A binder for this site on single-stranded DNA-binding protein faces mixed chemistry. Aromatic rings and other nonpolar groups lie among acidic, basic and polar side chains, spread over strand, helix and loop. Covering the greasy parts without stranding a charge away from water takes a well-matched surface.

The target sequence is: MSNLNQCNFIGRLGNEPETRFTQSGKAVTNISIAISEKYKDKNTGQQVEKTEWVKIAAFDKLAEIMQEYLKKGDLVYINGKMRTNKYLDKDGKTCYSTEIIANQMQMLEGKGESSKPKVSVNNSSGVTVGDNVIQVNNNLDDFDDDIPF

The starting design, a 94-residue minibinder, is: SAEDIAADERAIAEIKRLIAEDERLAPGSNDEEMQYIKRNLVRLEAAVEAAKHSQAPAAEQARRFRARRPLFRRLRLYLLRRKHLRKQQLRRQQ

Predicted starting complex, target first:
Amino acid sequence: MSNLNQCNFIGRLGNEPETRFTQSGKAVTNISIAISEKYKDKNTGQQVEKTEWVKIAAFDKLAEIMQEYLKKGDLVYINGKMRTNKYLDKDGKTCYSTEIIANQMQMLEGKGESSKPKVSVNNSSGVTVGDNVIQVNNNLDDFDDDIPF
Amino acid sequence: SAEDIAADERAIAEIKRLIAEDERLAPGSNDEEMQYIKRNLVRLEAAVEAAKHSQAPAAEQARRFRARRPLFRRLRLYLLRRKHLRKQQLRRQQ
Repeated sequence: MSNLNQCNFIGRLGNEPETRFTQSGKAVTNISIAISEKYKDKNTGQQVEKTEWVKIAAFDKLAEIMQEYLKKGDLVYINGKMRTNKYLDKDGKTCYSTEIIANQMQMLEGKGESSKPKVSVNNSSGVTVGDNVIQVNNNLDDFDDDIPF
Repeated sequence: SAEDIAADERAIAEIKRLIAEDERLAPGSNDEEMQYIKRNLVRLEAAVEAAKHSQAPAAEQARRFRARRPLFRRLRLYLLRRKHLRKQQLRRQQ
């Protein structure tokens, strides 16, 4: 039996990344991205802009990279899966929260210098900085002299 | 800019405070991660000191400032994770 749960988004961060830790110390980062489209209202002929806000959660190394490199307003590509959680509010009312669990992220803006390197991260593969793929491991020396301060 | 240097100085102070807190929570601990944190703090301190005396154009100084931000964030994140884990360990001992 086969199923597909896969979403792709390109949008701009609406907030600074928020990182917290599980009981075991794994990083969890939350961001929201704005996805906008413009169209002409057939009744009025006026341009209308609609914006969809997408909540993204990332784990482990991807969460750390998001915290390190993303800022409010950054343009990113996100691939992930949709997950809806059910919970009770303080009044006992059933509520639902839908989020995207990120598998891959790529920063899409780099303006003429190394302060915003191209970063592409996949939970099943290495981190890409610039044009090269960087292996994801427990090596703590990956922030080296290639980027002058 | 003077504002950038002040932000650098505040970030250095925060990292130092977090290192001191980690040492209080786990005296004598100086594992591989803490050695990494301390080594890179020295690199950041040197870079900030160089920035104070730099004759580079303002655009280049701004670029170097932005380039330092991810490393500051990484060191802070590692220290906050260590703090979280140490507090969780203490709760489990209760």

Every structure and outcome here is a prediction, with no experimental measurement behind it.

At the start, binder helix 3 supplies most of the interface, reaching target residues that include Phe21, Glu68 and Phe149, while helix 2 meets the target's C-terminal tail. Each mutant is made from the running best, initially this design.

Arg64Ile/Gln88Tyr, applied to this binder, yields a looser predicted binder of the target. On helix 3, Arg64 grazes target Phe149, whereas Ile64 rests on Pro148. Tyr88 turns a faint contact with target Gln23 into packing and a hydrogen bond. However, binder Leu44, Arg68 and Leu71 all let go of Phe149, which may outweigh those gains. Neither change is kept.

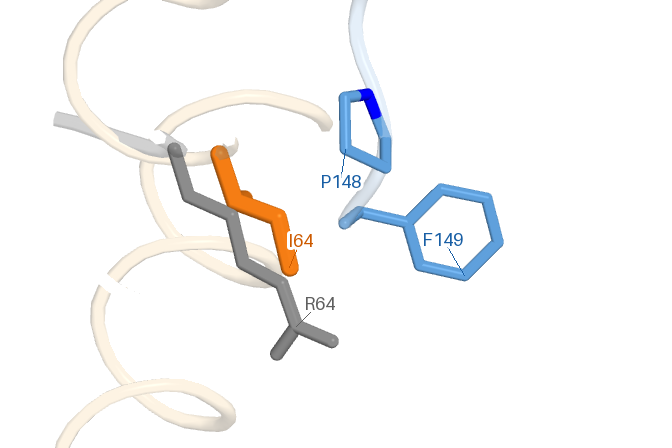
Arg64Ile beside target Pro148 and Phe149, with the old side chain gray, the new one orange and target residues blue. Only one of the repeated predictions is pictured each time, with dashes for its possible hydrogen bonds; the text counts only contacts that most of the models share.

The binder with Ala50Glu/Pro70Ile should bind the target more avidly than the running best. Position 50, on helix 2, makes no lasting contact either way. On helix 3, Pro70 touches target Tyr69, while Ile70 covers both Tyr69 and Glu68. Binder Leu80 also gains target Phe21. Isoleucine plausibly offers more nonpolar surface and suits a helix better, though the paired changes cannot be credited separately. Both carry forward.

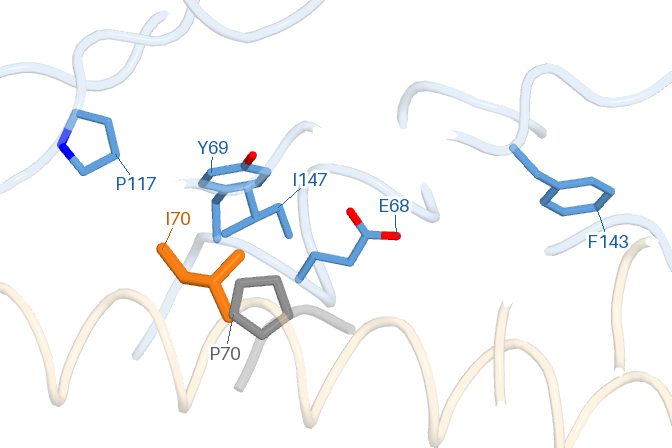
Pro70Ile among target residues including Glu68, Tyr69 and Ile147.

As for Glu32Tyr/Arg39Lys, it is predicted to bind the target worse. Both changes lie on helix 2. Glu32 only brushes target Phe143, while Tyr32 spreads over Leu140, Asp141 and Phe143. Lys39 gives up arginine's marginal contact with target Asp145, and binder Leu80 leaves target Phe21. Extra packing evidently guarantees nothing, and the pair is dropped.

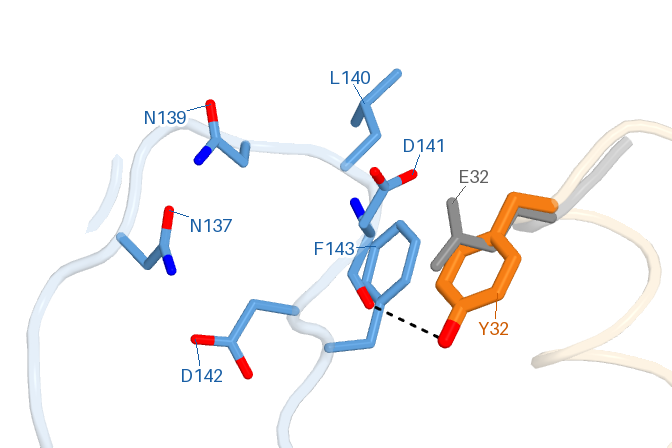
Glu32Tyr near target Leu140, Asp141 and Phe143.

In the Arg43Gln mutant, modelled recognition of the target is far poorer. From helix 2, Arg43 hydrogen bonds to the backbone of target Ile147 and lies against Phe149. Glutamine holds neither, and the binder shifts on the target. Arginine's reach and flat guanidinium group probably help anchor the tail, and it stays.

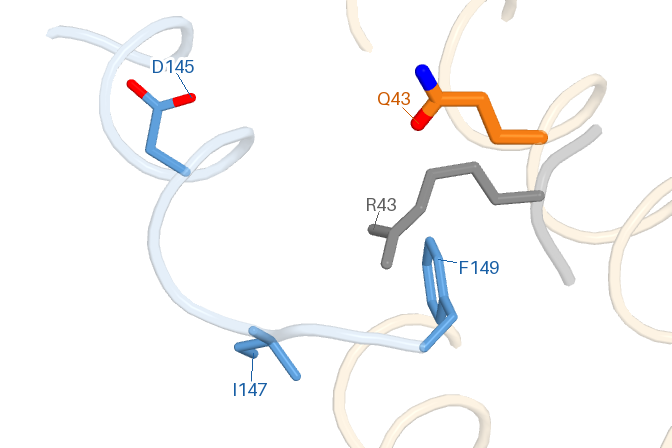
Arg43Gln with target Asp145, Ile147 and Phe149.

The computed interaction made by the Arg63Leu mutant loses strength against the running best. Arg63, on helix 3, skims target Ser115 and Phe149, while leucine settles against Ser115. Binder Arg66 and Gln88 gain target Pro117 and Gln23 respectively, but Leu80 loses Phe21. The contacts give no clear cause, although a greasy side chain may be ill suited to this polar loop. Arg63 remains.

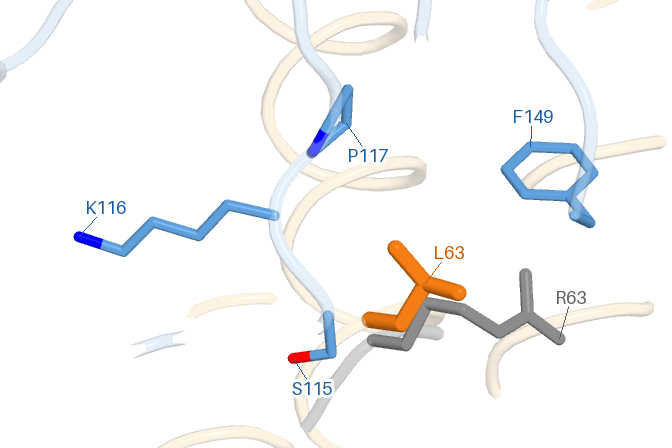
Arg63Leu beside target Ser115, Lys116, Pro117 and Phe149.

It would seem that Glu33Gln leaves predicted affinity about where it was. Either side chain on helix 2 leans on target Phe143, suggesting that the charge matters little. Binder Asn40 gains a hydrogen bond to target Asp146, and Arg43 a salt bridge to it, without evident benefit. The change is not adopted.

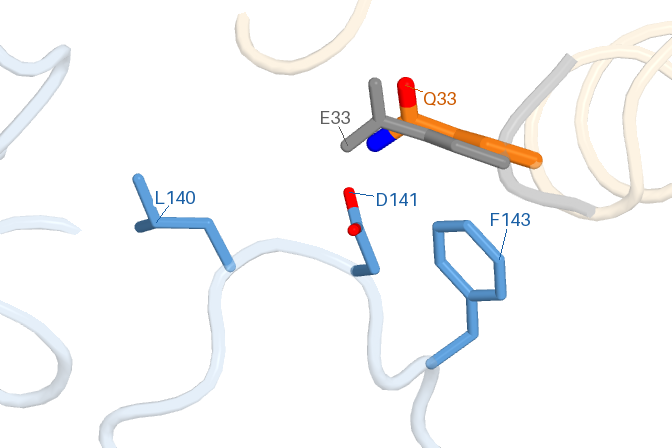
Glu33Gln with target Leu140, Asp141 and Phe143.

Arg68Trp/Leu71Val, applied to the running best, yields a far looser binder in the prediction. On helix 3, Arg68 and Leu71 both press against target Phe149. Trp68 instead hydrogen bonds to the backbone of target Pro148, and the shorter Val71 retains only Ile147. The binder moves, picking up other tail contacts but losing Arg73's hydrogen bond to target Glu68 and Leu80's packing on Phe21. Uncovering Phe149 again looks costly, and both changes are discarded.

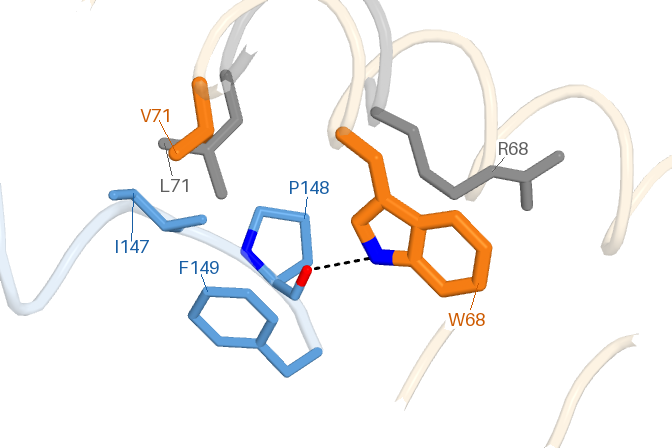
Arg68Trp/Leu71Val beside target Ile147, Pro148 and Phe149.

The binder with Leu80Ile is expected to bind much less avidly than the running best. Leu80, on helix 3, sits against target Phe21, which isoleucine scarcely reaches. Branching nearer the backbone may spoil the fit or the helix, despite a new salt bridge from binder Arg39 to target Asp146 and packing of Arg66 on Pro117. Leucine stays.

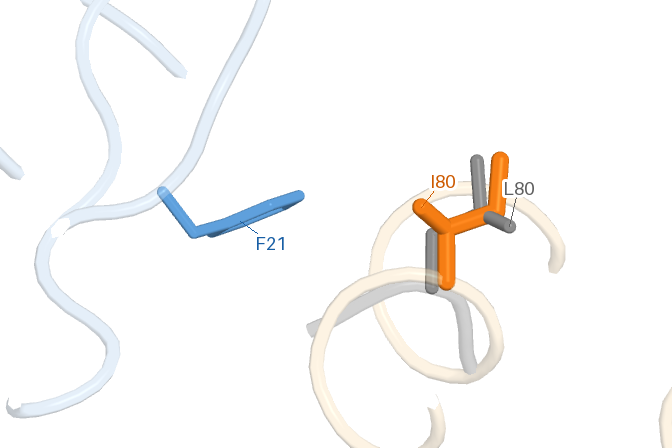
Leu80Ile next to target Phe21.

As for Arg43Gly/Arg81Tyr, it is predicted to bind far worse. No reliable complex emerges, so only the old contacts can be read. Arg43 holds target Ile147 and Phe149, while Arg81, on helix 3, lies on target Phe21 and forms a salt bridge with Glu64. The earlier glutamine result suggests that losing Arg43 could suffice. The running best stands.

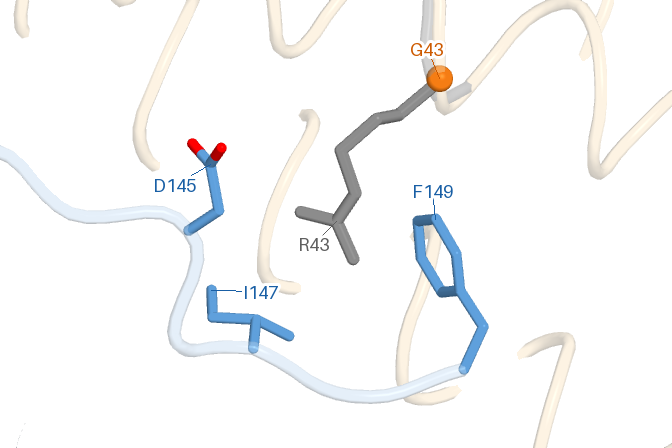
Arg43Gly, laid onto the earlier design's pose, with target Asp145, Ile147 and Phe149.

In the Ile70His mutant, predicted recognition of the target is much poorer. Ile70 fits against target Glu68 and Tyr69, whereas the histidine mutant cannot be placed with confidence. This single change suggests that the spot prefers an aliphatic side chain to a polar ring. Ile70 is retained.

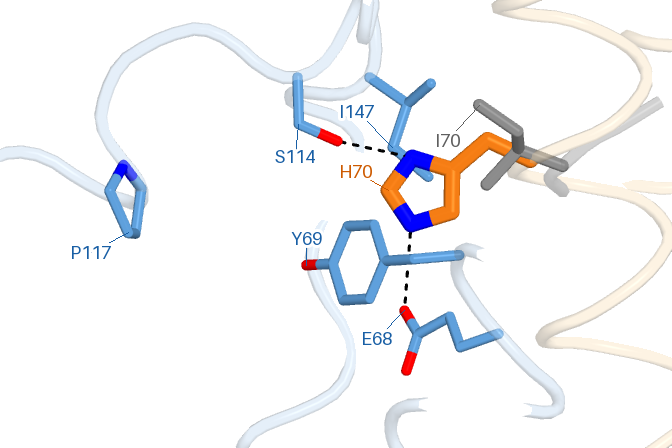
Ile70His among target residues including Glu68, Tyr69 and Ile147.

The modelled interaction made by Ile70Arg/His84Tyr loses a great deal of strength against the running best. Besides giving up Ile70, it replaces a helix 3 histidine that touches target Phe21 and hydrogen bonds to the backbone of Thr22. The new arrangement is uncertain. Charge at 70, bulk at 84 or both could be responsible, and neither is kept.

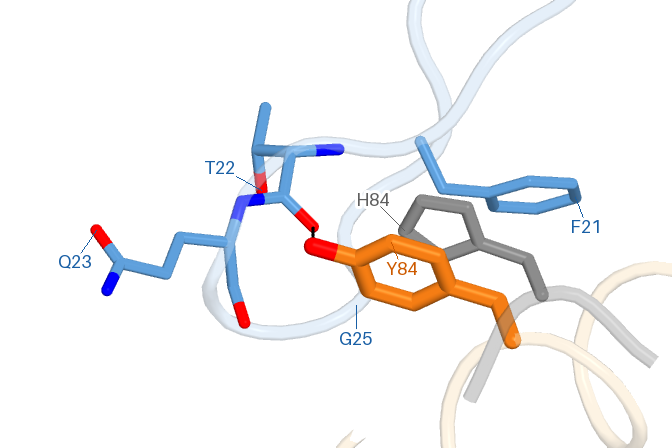
His84Tyr with target Phe21, Thr22, Gln23 and Gly25.

It would seem that Asn40Glu/Arg81Gln leaves computed affinity far lower. Asn40, on helix 2, has no stable partner, but Arg81 engages target Phe21 and Glu64. The mutant has no dependable placement. Both changes make the binder more negative, plausibly a handicap near an acidic surface, and both are set aside.

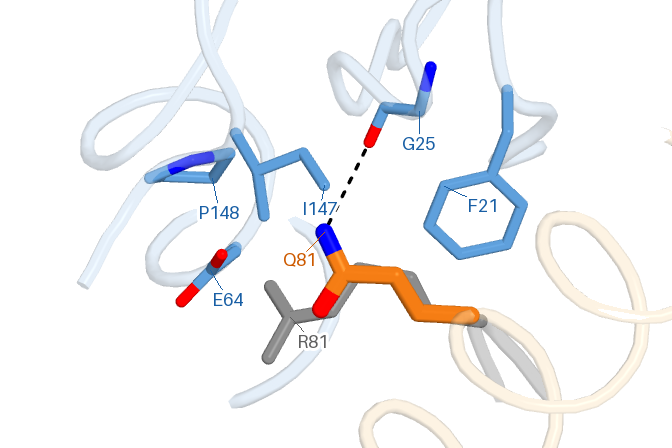
Arg81Gln among target residues including Phe21, Gly25 and Glu64.

Ala67Asp/Arg81Tyr, applied to the running best, yields a much looser predicted binder. Ala67, on helix 3, lightly touches target Ile147, Pro148 and Phe149, an unpromising nonpolar setting for aspartate. Again the new contacts cannot be trusted. Arg81 is replaced here too, but never alone, so its own contribution remains unresolved. The pair is rejected.

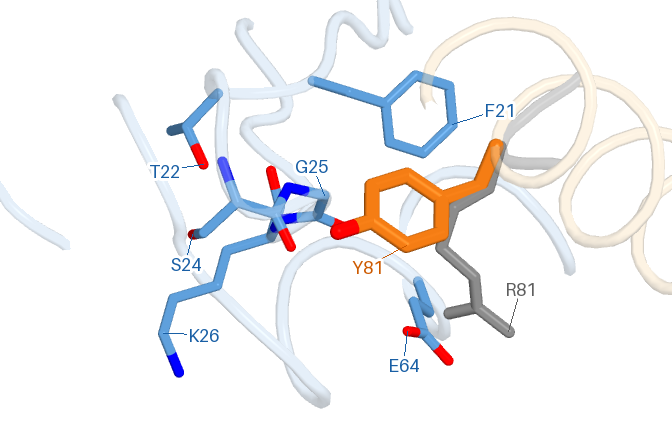
Arg81Tyr, laid onto the earlier design's pose, near target Phe21, Gly25 and Glu64.

The binder with Tyr78Arg is expected to bind the target more avidly than the running best. Tyr78, on helix 3, only grazes target Glu64 and Phe143. Arg78 sits near target Lys61, a normally unfavorable pairing of like charges. Binder Arg81 trades its Glu64 salt bridge for a hydrogen bond to the backbone of target Gly25, and Leu80 leaves Phe21, so that packing alone cannot account for the Leu80Ile result. These contacts do not readily explain the gain, though general attraction to nearby acidic residues may help. Arg78 carries forward.

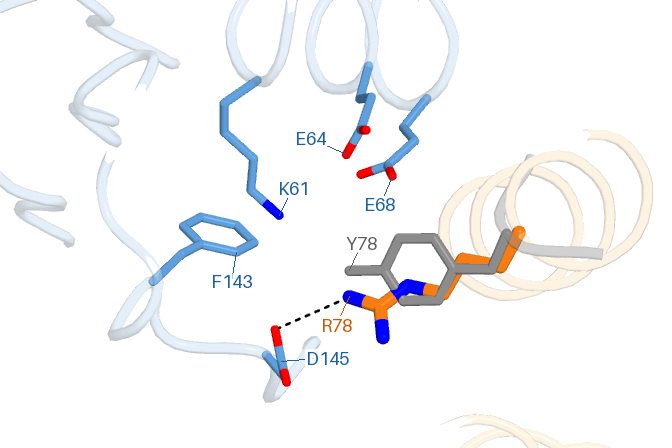
Tyr78Arg with target Lys61, Glu64, Glu68, Phe143 and Asp145.

As for Arg63Lys, it is predicted to bind about the same. Both side chains rest on target Ser115, although binder Ile70 loses its contact with target Glu68. Taken with the leucine result, this suggests that a long, positive side chain suits position 63. The change is not adopted.

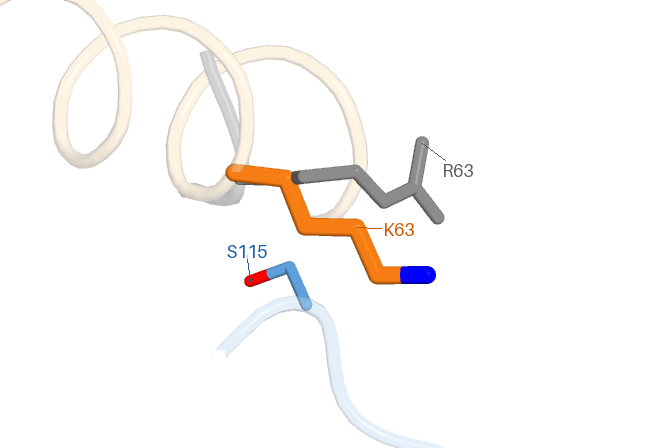
Arg63Lys next to target Ser115.

The best design overall is Ala50Glu/Pro70Ile/Tyr78Arg, which has a confidently modelled interface and is predicted to bind far better than the start.

Its sequence is: SAEDIAADERAIAEIKRLIAEDERLAPGSNDEEMQYIKRNLVRLEAAVEEAKHSQAPAAEQARRFRARRILFRRLRLRLLRRKHLRKQQLRRQQ

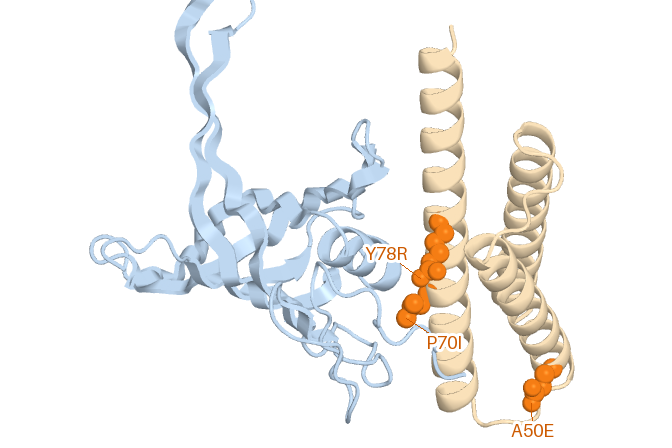
The whole final complex, with the target pale blue, the binder pale orange and side chains that differ from the start as orange spheres.

The predictions favor a binder that encloses target Ile147 and Phe149. Arg43 grips the tail's backbone, while Ala47, Ala67, Arg68 and Leu71 surround the phenylalanine. Against the target's helix, they favor aliphatic Ile70 on Tyr69, with Arg73 and Arg74 engaging Glu68, and arginine over tyrosine at binder position 78. Binder Leu77, Arg81 and His84 cover target Phe21, although none is tested alone. Leucine is preferred to isoleucine at binder position 80, and arginine or lysine to leucine at 63.

They disfavor shortening Arg43, uncovering target Phe149 and putting polar residues at binder position 70. Less certainly, they disfavor replacing Arg81 or adding acids at binder positions 40 and 67. Extra contacts around target Leu140 or Gln23 show no sign of compensating for losses elsewhere.